The starting design was a 67-residue helical minibinder set against a BolA family protein. All structures and binding effects described here were predicted by computation, and none was measured in a laboratory.

Target sequence: MNFARHARGAGQKTEQMMTSRLDRIRTTLEAGFAPLALEIEDESRRHAHHGERNGLPAGETHYRVAMVSAAFAGQSRLARQRAVNEALKSEFETGLHALSLALRTPEEAAG

Starting design: QSEAEKLMKVIHEDLGQVEMSILKLVLKKGGIKKLKKFAKKMEKMIEEGPEPISQEEIAKEVDEVLN

This is the structural model for those sequences.
Amino acid sequence: MNFARHARGAGQKTEQMMTSRLDRIRTTLEAGFAPLALEIEDESRRHAHHGERNGLPAGETHYRVAMVSAAFAGQSRLARQRAVNEALKSEFETGLHALSLALRTPEEAAG
Amino acid sequence: QSEAEKLMKVIHEDLGQVEMSILKLVLKKGGIKKLKKFAKKMEKMIEEGPEPISQEEIAKEVDEVLN
């Protein structure tokens, strides 16, 4: 198995568990949906600017995910979001505040 | 413990784009009736609206439900 030694290189990454929420989300979605395309963006900085003056920690709270997966075939948009939210339930339980989702089949992404 | 807490968890599982703090706010100010109305409006937006839903659109729906 991978030895996380590579992830504990330098700087502030080693001060925070840098098998980051982004990395965990990627791993979970790759395993659960076998996506043809997966983009994950941490949007926490846009929201943290308003929250930091209240002493709340910044980071790892808001993500945007765009995913293309054949697993979504035949599912409504709500059903797709439900499936992704369920796959990431442990992340919501440990600090994920919101997850913006764009979930498409390969046919939908190809046009 | 309660049906309200269970309802919020079910809604949050369906509507992960909406923070739990927003669901709590709608429940506090509008009760279970407004929380259910908000959830239905958000489900319709997910099915018919832009993808993804913006934070501004979510805030607008909160105001409309509570107003």

On the binder's first helix, His12 rested against target Phe92, the Glu13 backbone hydrogen-bonded to target Asn85, and Asp14 formed a salt bridge with target Arg82. The following loop ran along a target strand, with binder Gly16 paired backbone to backbone with target Leu99. Binder Gln17 and Glu19 hydrogen-bonded to target Gln81 and His62, respectively.

Glu43, Ile46 and Glu47 of the binder's third helix gathered around target Leu78. Beyond them, binder Glu51 and Pro52 lay along the target strand from Ser100 to Leu103, and binder Gln55 met target His47.

## Variant 1: Glu13 to Asp

Compared with the starting design, the swap of glutamate 13 to aspartate was predicted to be equivalent. This first-helix residue lost its backbone hydrogen bond to target Asn85 and only grazed that residue, apparently at little cost. The starting design remained the incumbent, the best design so far.

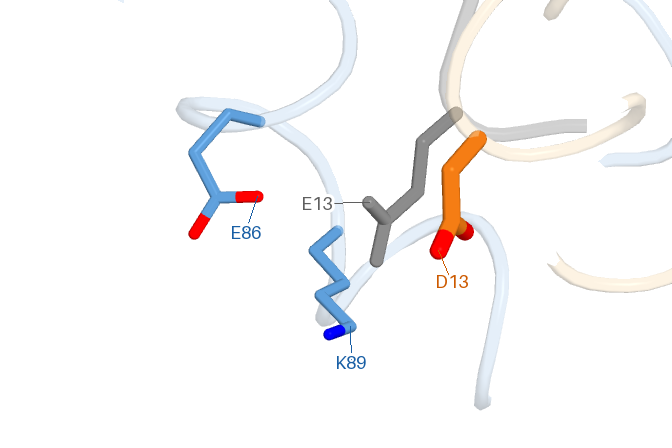
Glutamate 13 to aspartate near target Glu86 and Lys89, with the old side chain in gray, the new one in orange and target residues in blue. Here and below, any dashes link polar atoms that lie close in one sampled model; the text goes by what most predictions agree on, which may be fewer bonds.

## Variant 2: Gln55 to Leu

Changing glutamine 55 to leucine had essentially no effect on predicted binding. Glutamine had leaned on target His47 from the fourth helix, whereas leucine found no lasting partner, which suggests that this contact contributed little. The swap was not kept.

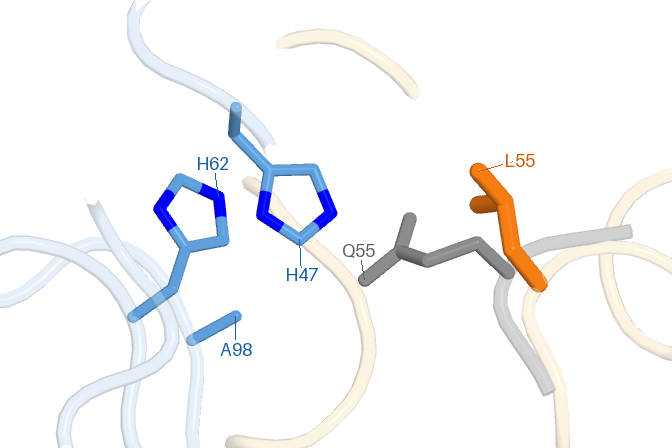
Glutamine 55 to leucine, with target His47, His62 and Ala98.

## Variant 3: Glu19 to Leu

With glutamate 19 swapped to leucine, the design was predicted to be a far inferior binder. The loop glutamate had hydrogen-bonded to target His62 and rested against target His97. The variant could not be placed reliably on the target, so its contacts are unknown. A bulky hydrophobic side chain may be a poor match for this polar patch. The incumbent stood.

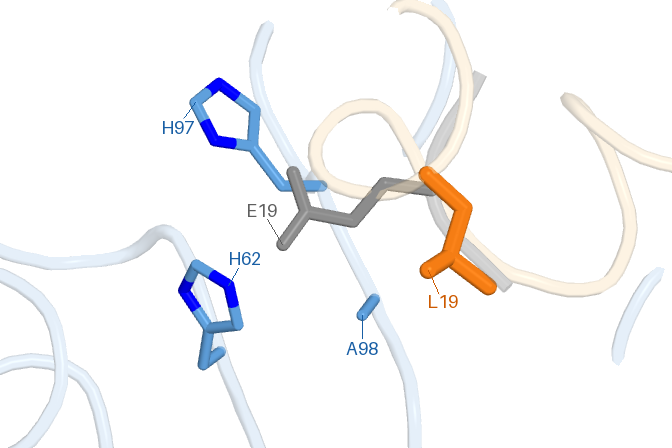
Glutamate 19 to leucine, with the variant overlaid on the earlier design's pose beside target His62, His97 and Ala98.

## Variant 4: Glu13 to Tyr

Under the swap of glutamate 13 to tyrosine, predicted affinity held steady. The backbone hydrogen bond to target Asn85 gave way to packing against target Lys89 and Phe92. Since both a short acid and a large aromatic were tolerated, position 13 seemed permissive. Glutamate stayed.

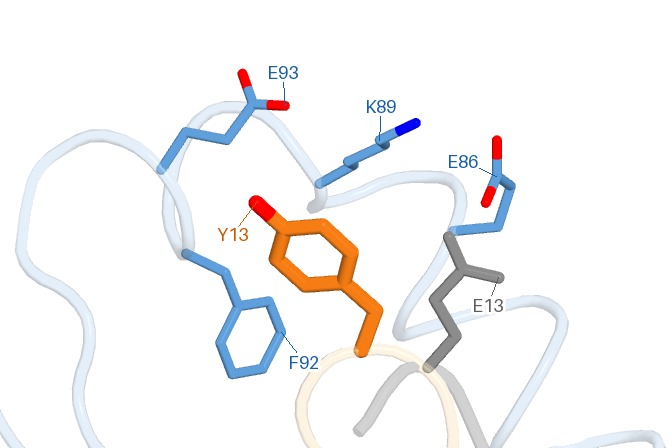
Glutamate 13 to tyrosine, with target Glu86, Lys89, Phe92 and Glu93.

## Variant 5: Ile53 to Pro

Against the incumbent, isoleucine 53 to proline was predicted to be far better. Both residues only brushed target Ser100 from the loop before the fourth helix, so direct contact does not explain the gain. Elsewhere, binder Asp14 gained a backbone hydrogen bond to target Gln81, and binder Pro50 settled against target Arg104. Binder Gly49 lost its backbone bond to target Arg77, and binder Glu51 came off target Ala102.

Proline restricts the backbone and may have held this loop in a shape that seated the binder better. This variant became the incumbent.

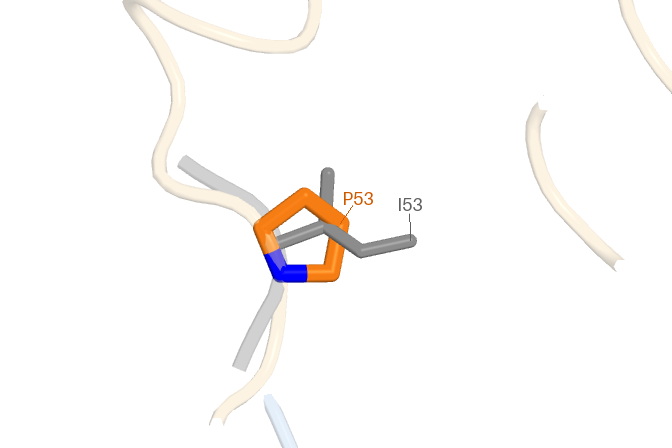
Isoleucine 53 to proline, with no target residue near enough to be drawn.

## Variant 6: Gly49 to Ser

Swapping glycine 49 to serine improved predicted binding. This position, in the loop after the third helix, made only glancing contact with target Arg77 before and after. Binder Glu47 gained packing against target Ser76, while binder Pro50 lost its contact with target Arg104. Serine is less flexible than glycine, so a steadier loop is again a possible reason. The swap was carried forward alongside Pro53.

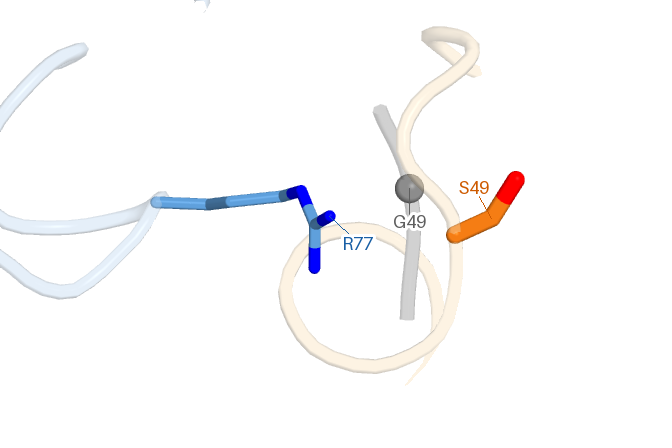
Glycine 49 to serine, beside target Arg77.

## Variant 7: Ile22 to Thr

With isoleucine 22 changed to threonine, the design was modelled as an equivalent binder. Neither side chain kept up contact with the target from this second-helix position, which probably explains why a smaller, more polar residue mattered little. The swap was set aside.

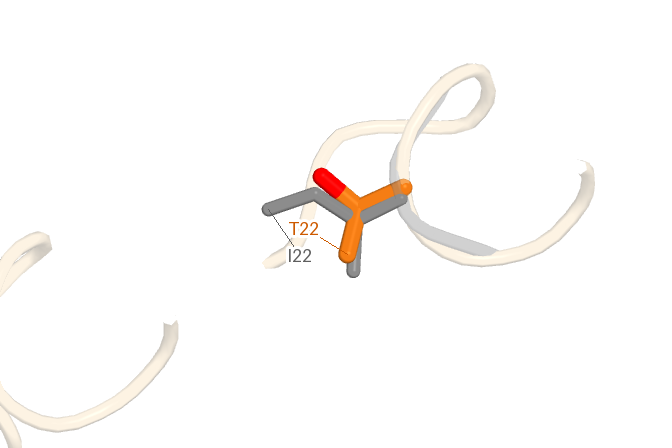
Isoleucine 22 to threonine, with no target residue within drawing range.

## Variant 8: Gln17 to Tyr

Under the swap of glutamine 17 to tyrosine, predicted affinity fell sharply. In the incumbent, this loop glutamine hydrogen-bonded to target Gln81, lay against target Ser100 and paired its backbone with target Leu99. Tyrosine kept the backbone pairing, but left Ser100 and touched Gln81 without bonding to it.

Binder His12 gained a hydrogen bond to the target His97 backbone, and the binder Leu15 backbone gained one to target Gln81, but binder Glu47 lost packing against target Ser76 and Arg77. The site probably suits a slim amide better than a broad ring, which may have shifted neighbouring contacts. Glutamine was retained.

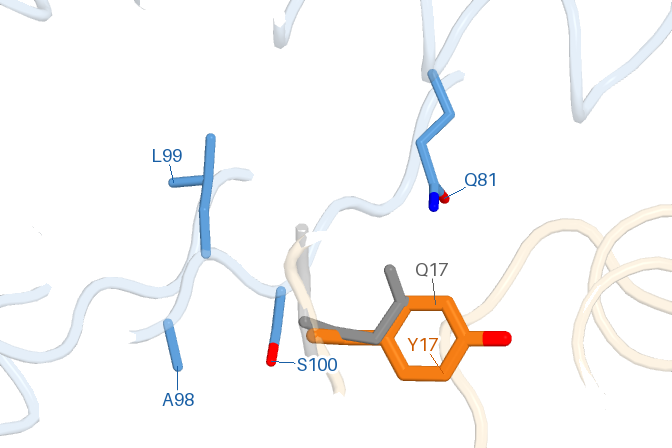
Glutamine 17 to tyrosine, with target Gln81, Ala98, Leu99 and Ser100.

## Variant 9: Glu47 to Val

Relative to the incumbent, glutamate 47 to valine was computed to be far worse. From the third helix, glutamate had nestled against target Ser76, Arg77 and Leu78, hydrogen-bonding to the serine and to the backbone of the arginine and leucine. Valine kept only the bond from its own backbone to target Arg77.

A carboxylate is well suited to capping the exposed backbone amides at the start of a helix. That was probably its role on the target, and one that valine cannot fill. The swap was rejected.

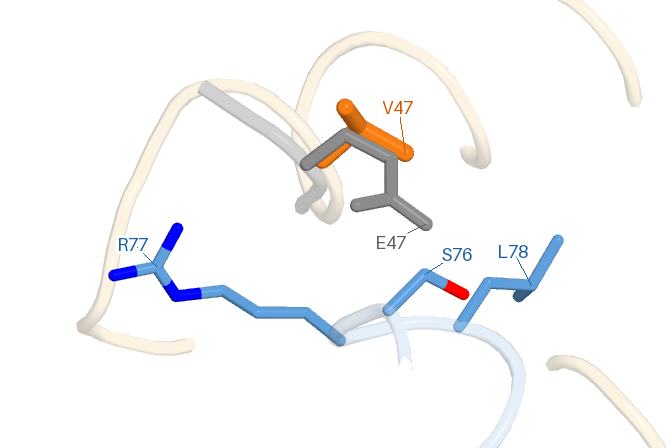
Glutamate 47 to valine, with target Ser76, Arg77 and Leu78.

## Variant 10: His12 to Lys

Changing histidine 12 to lysine strengthened predicted binding. Lysine preserved the first helix's contact with target Phe92 and added a hydrogen bond to the target His97 backbone, although binder Glu47 lost its packing against target Ser76. Lysine's long, flexible chain can lie along an aromatic ring while its amine reaches a carbonyl, which may explain the gain. Lys12 joined Ser49 and Pro53 in the incumbent.

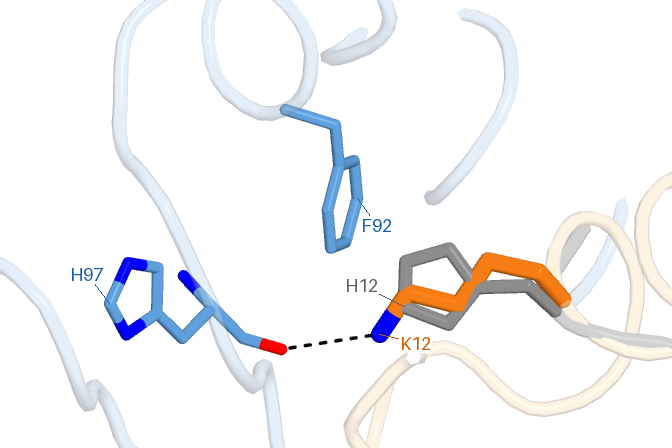
Histidine 12 to lysine, with target Phe92 and His97.

## Variant 11: Glu43 to Leu

With glutamate 43 swapped to leucine, the design was expected to be a much poorer binder. Both residues sat against target Leu78 from the third helix, so the contacts leave the loss unexplained. The negative charge may have complemented this target helix, which carries Arg77 and Arg82. Glutamate was kept.

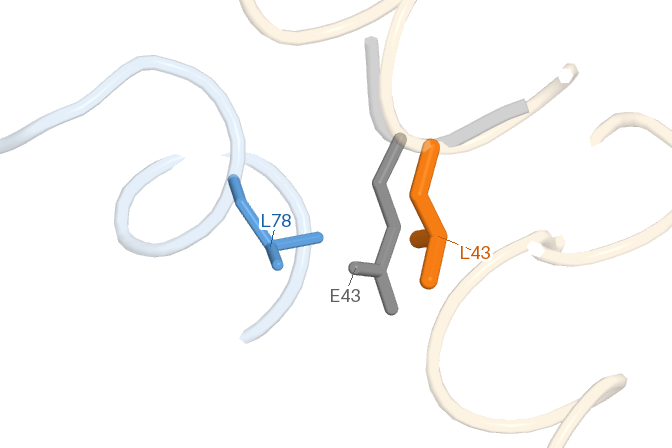
Glutamate 43 to leucine, beside target Leu78.

## Variant 12: Met45 to Leu

Under the swap of methionine 45 to leucine, computed affinity stayed about level. Neither hydrophobic residue engaged the target consistently from this third-helix position. The neighbouring binder Ile46 picked up contact with target Leu78, with no evident benefit. The incumbent was unchanged.

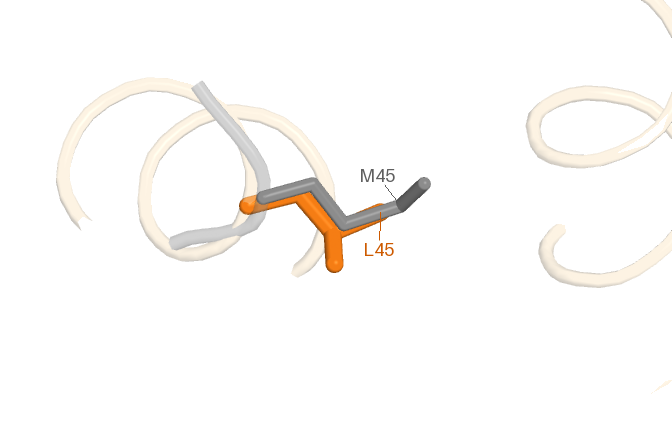
Methionine 45 to leucine, with no target residue close enough to appear.

## Variant 13: Asp63 to Lys

Set against the incumbent, aspartate 63 to lysine was predicted to be about equal. The swap reversed a charge on the fourth helix, but neither residue had a stable target partner, and the site was probably too remote to matter. It was not adopted.

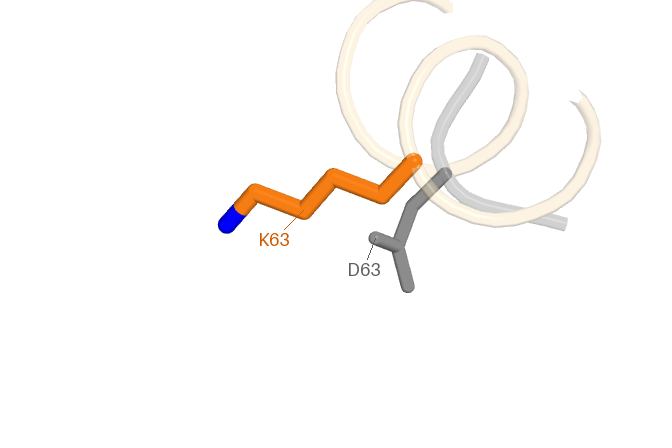
Aspartate 63 to lysine, with the target too distant to be drawn.

## Variant 14: Gly16 to Leu

Swapping glycine 16 to leucine greatly weakened predicted binding. The loop kept its backbone pairing with target Leu99, and the new side chain pressed against target Asn85, Phe92, Leu99 and Leu101. Binder Ile46 also gained contact with target Leu78, but binder Glu13 lost its backbone hydrogen bond to target Asn85.

The added contacts may reflect crowding. Having no side chain, glycine probably let the loop approach closely or take a shape that leucine strains. It stayed in the design.

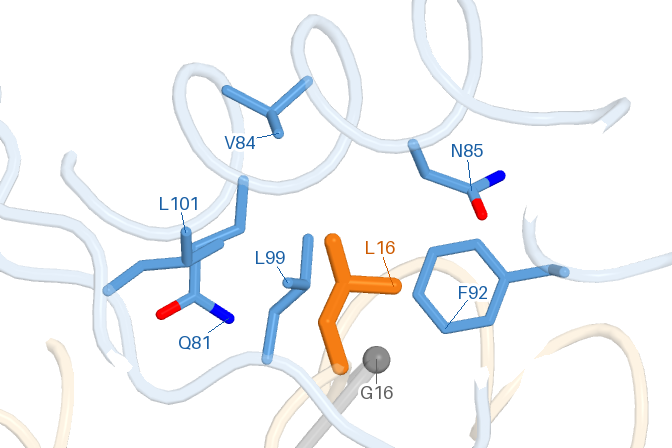
Glycine 16 to leucine, among target Gln81, Val84, Asn85, Phe92, Leu99 and Leu101.

## Variant 15: Leu25 to Tyr

With leucine 25 changed to tyrosine, the design was predicted to be a comparable binder. Leucine had no persistent target contact from the second helix, and tyrosine's ring and hydroxyl found none either. The swap was dropped.

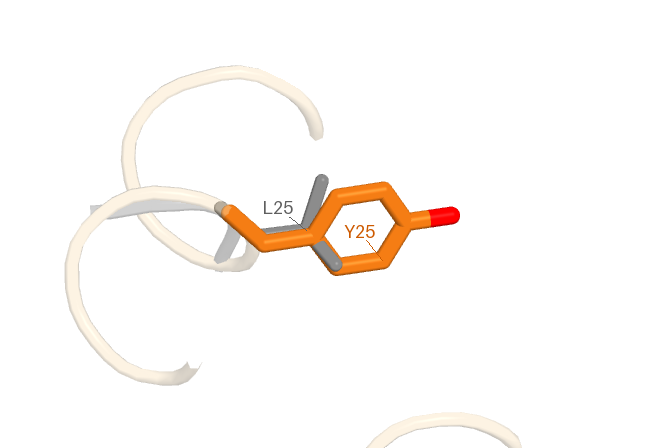
Leucine 25 to tyrosine, with no target residue near enough to show.

## Variant 16: Asn67 to Gln

Under the swap of asparagine 67 to glutamine, modelled affinity hardly moved. Lengthening the amide side chain of the binder's last residue left it, as before, without a regular partner on the target. The incumbent stood.

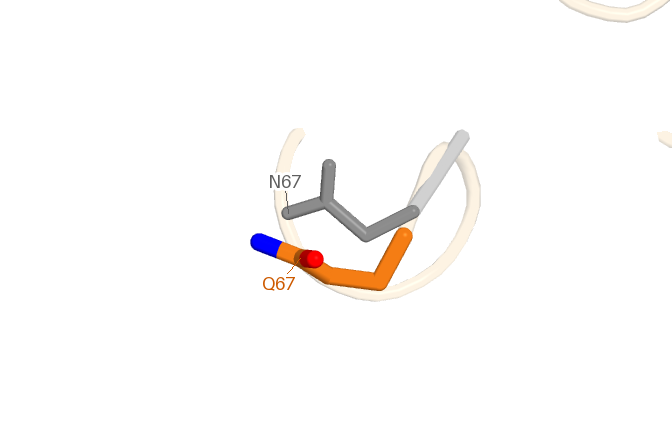
Asparagine 67 to glutamine, with no target residue in range.

## Variant 17: Glu19 to Ser

Compared with the incumbent, glutamate 19 to serine was predicted to be equivalent. This loop position gave up its hydrogen bond to target His62 and rested against target His97 instead. The bond therefore seemed dispensable, and leucine's earlier failure more likely came from its hydrophobic bulk than from the missing acid. The swap was not carried forward.

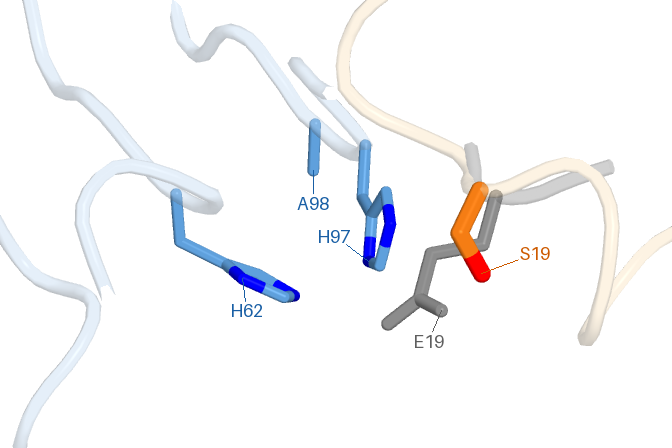
Glutamate 19 to serine, with target His62, His97 and Ala98.

## The final design

The best design was variant 10, which combined histidine 12 to lysine, glycine 49 to serine and isoleucine 53 to proline. It was predicted to bind far better than the starting design, and its interface was modelled with confidence. In the loop after its third helix, Pro50 lay against target Arg77, Glu51 formed a salt bridge with target Arg104, and Pro52 covered target Leu101 and Ala102.

Final sequence: QSEAEKLMKVIKEDLGQVEMSILKLVLKKGGIKKLKKFAKKMEKMIEESPEPPSQEEIAKEVDEVLN

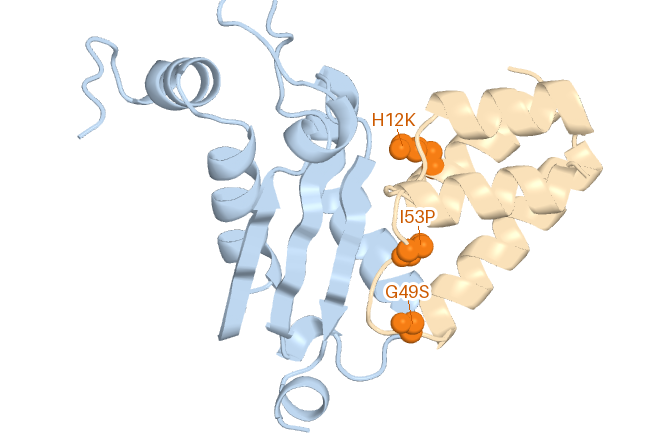
The whole final complex, with the target in pale blue, the binder in pale orange and the side chains that differ from the start as orange spheres.

## What this target wants from a binder

The predictions favored a binder that gripped both the target strand around Leu99 and the target helix bearing Arg77, Leu78 and Gln81. At the strand, they preferred glycine at binder position 16 and a hydrogen-bonding glutamine at 17. At the helix, they preferred glutamate at binder positions 43 and 47, the latter bonding to target Ser76 and the adjacent backbone. Binder Asp14 and Ile46 also held this helix, though neither was varied.

At binder position 12, lysine was favored over histidine and spanned target Phe92 and the His97 backbone. Binder position 19 accepted either glutamate or serine, both polar. Proline at 53 and serine at 49 helped while scarcely meeting the target, probably by shaping the binder's loop.

The changes to avoid, according to the predictions, were added bulk at binder positions 16 and 17 and aliphatic replacements for the glutamates at 19, 43 and 47. The swaps tried at binder positions 13, 22, 25, 45, 55, 63 and 67 made little predicted difference.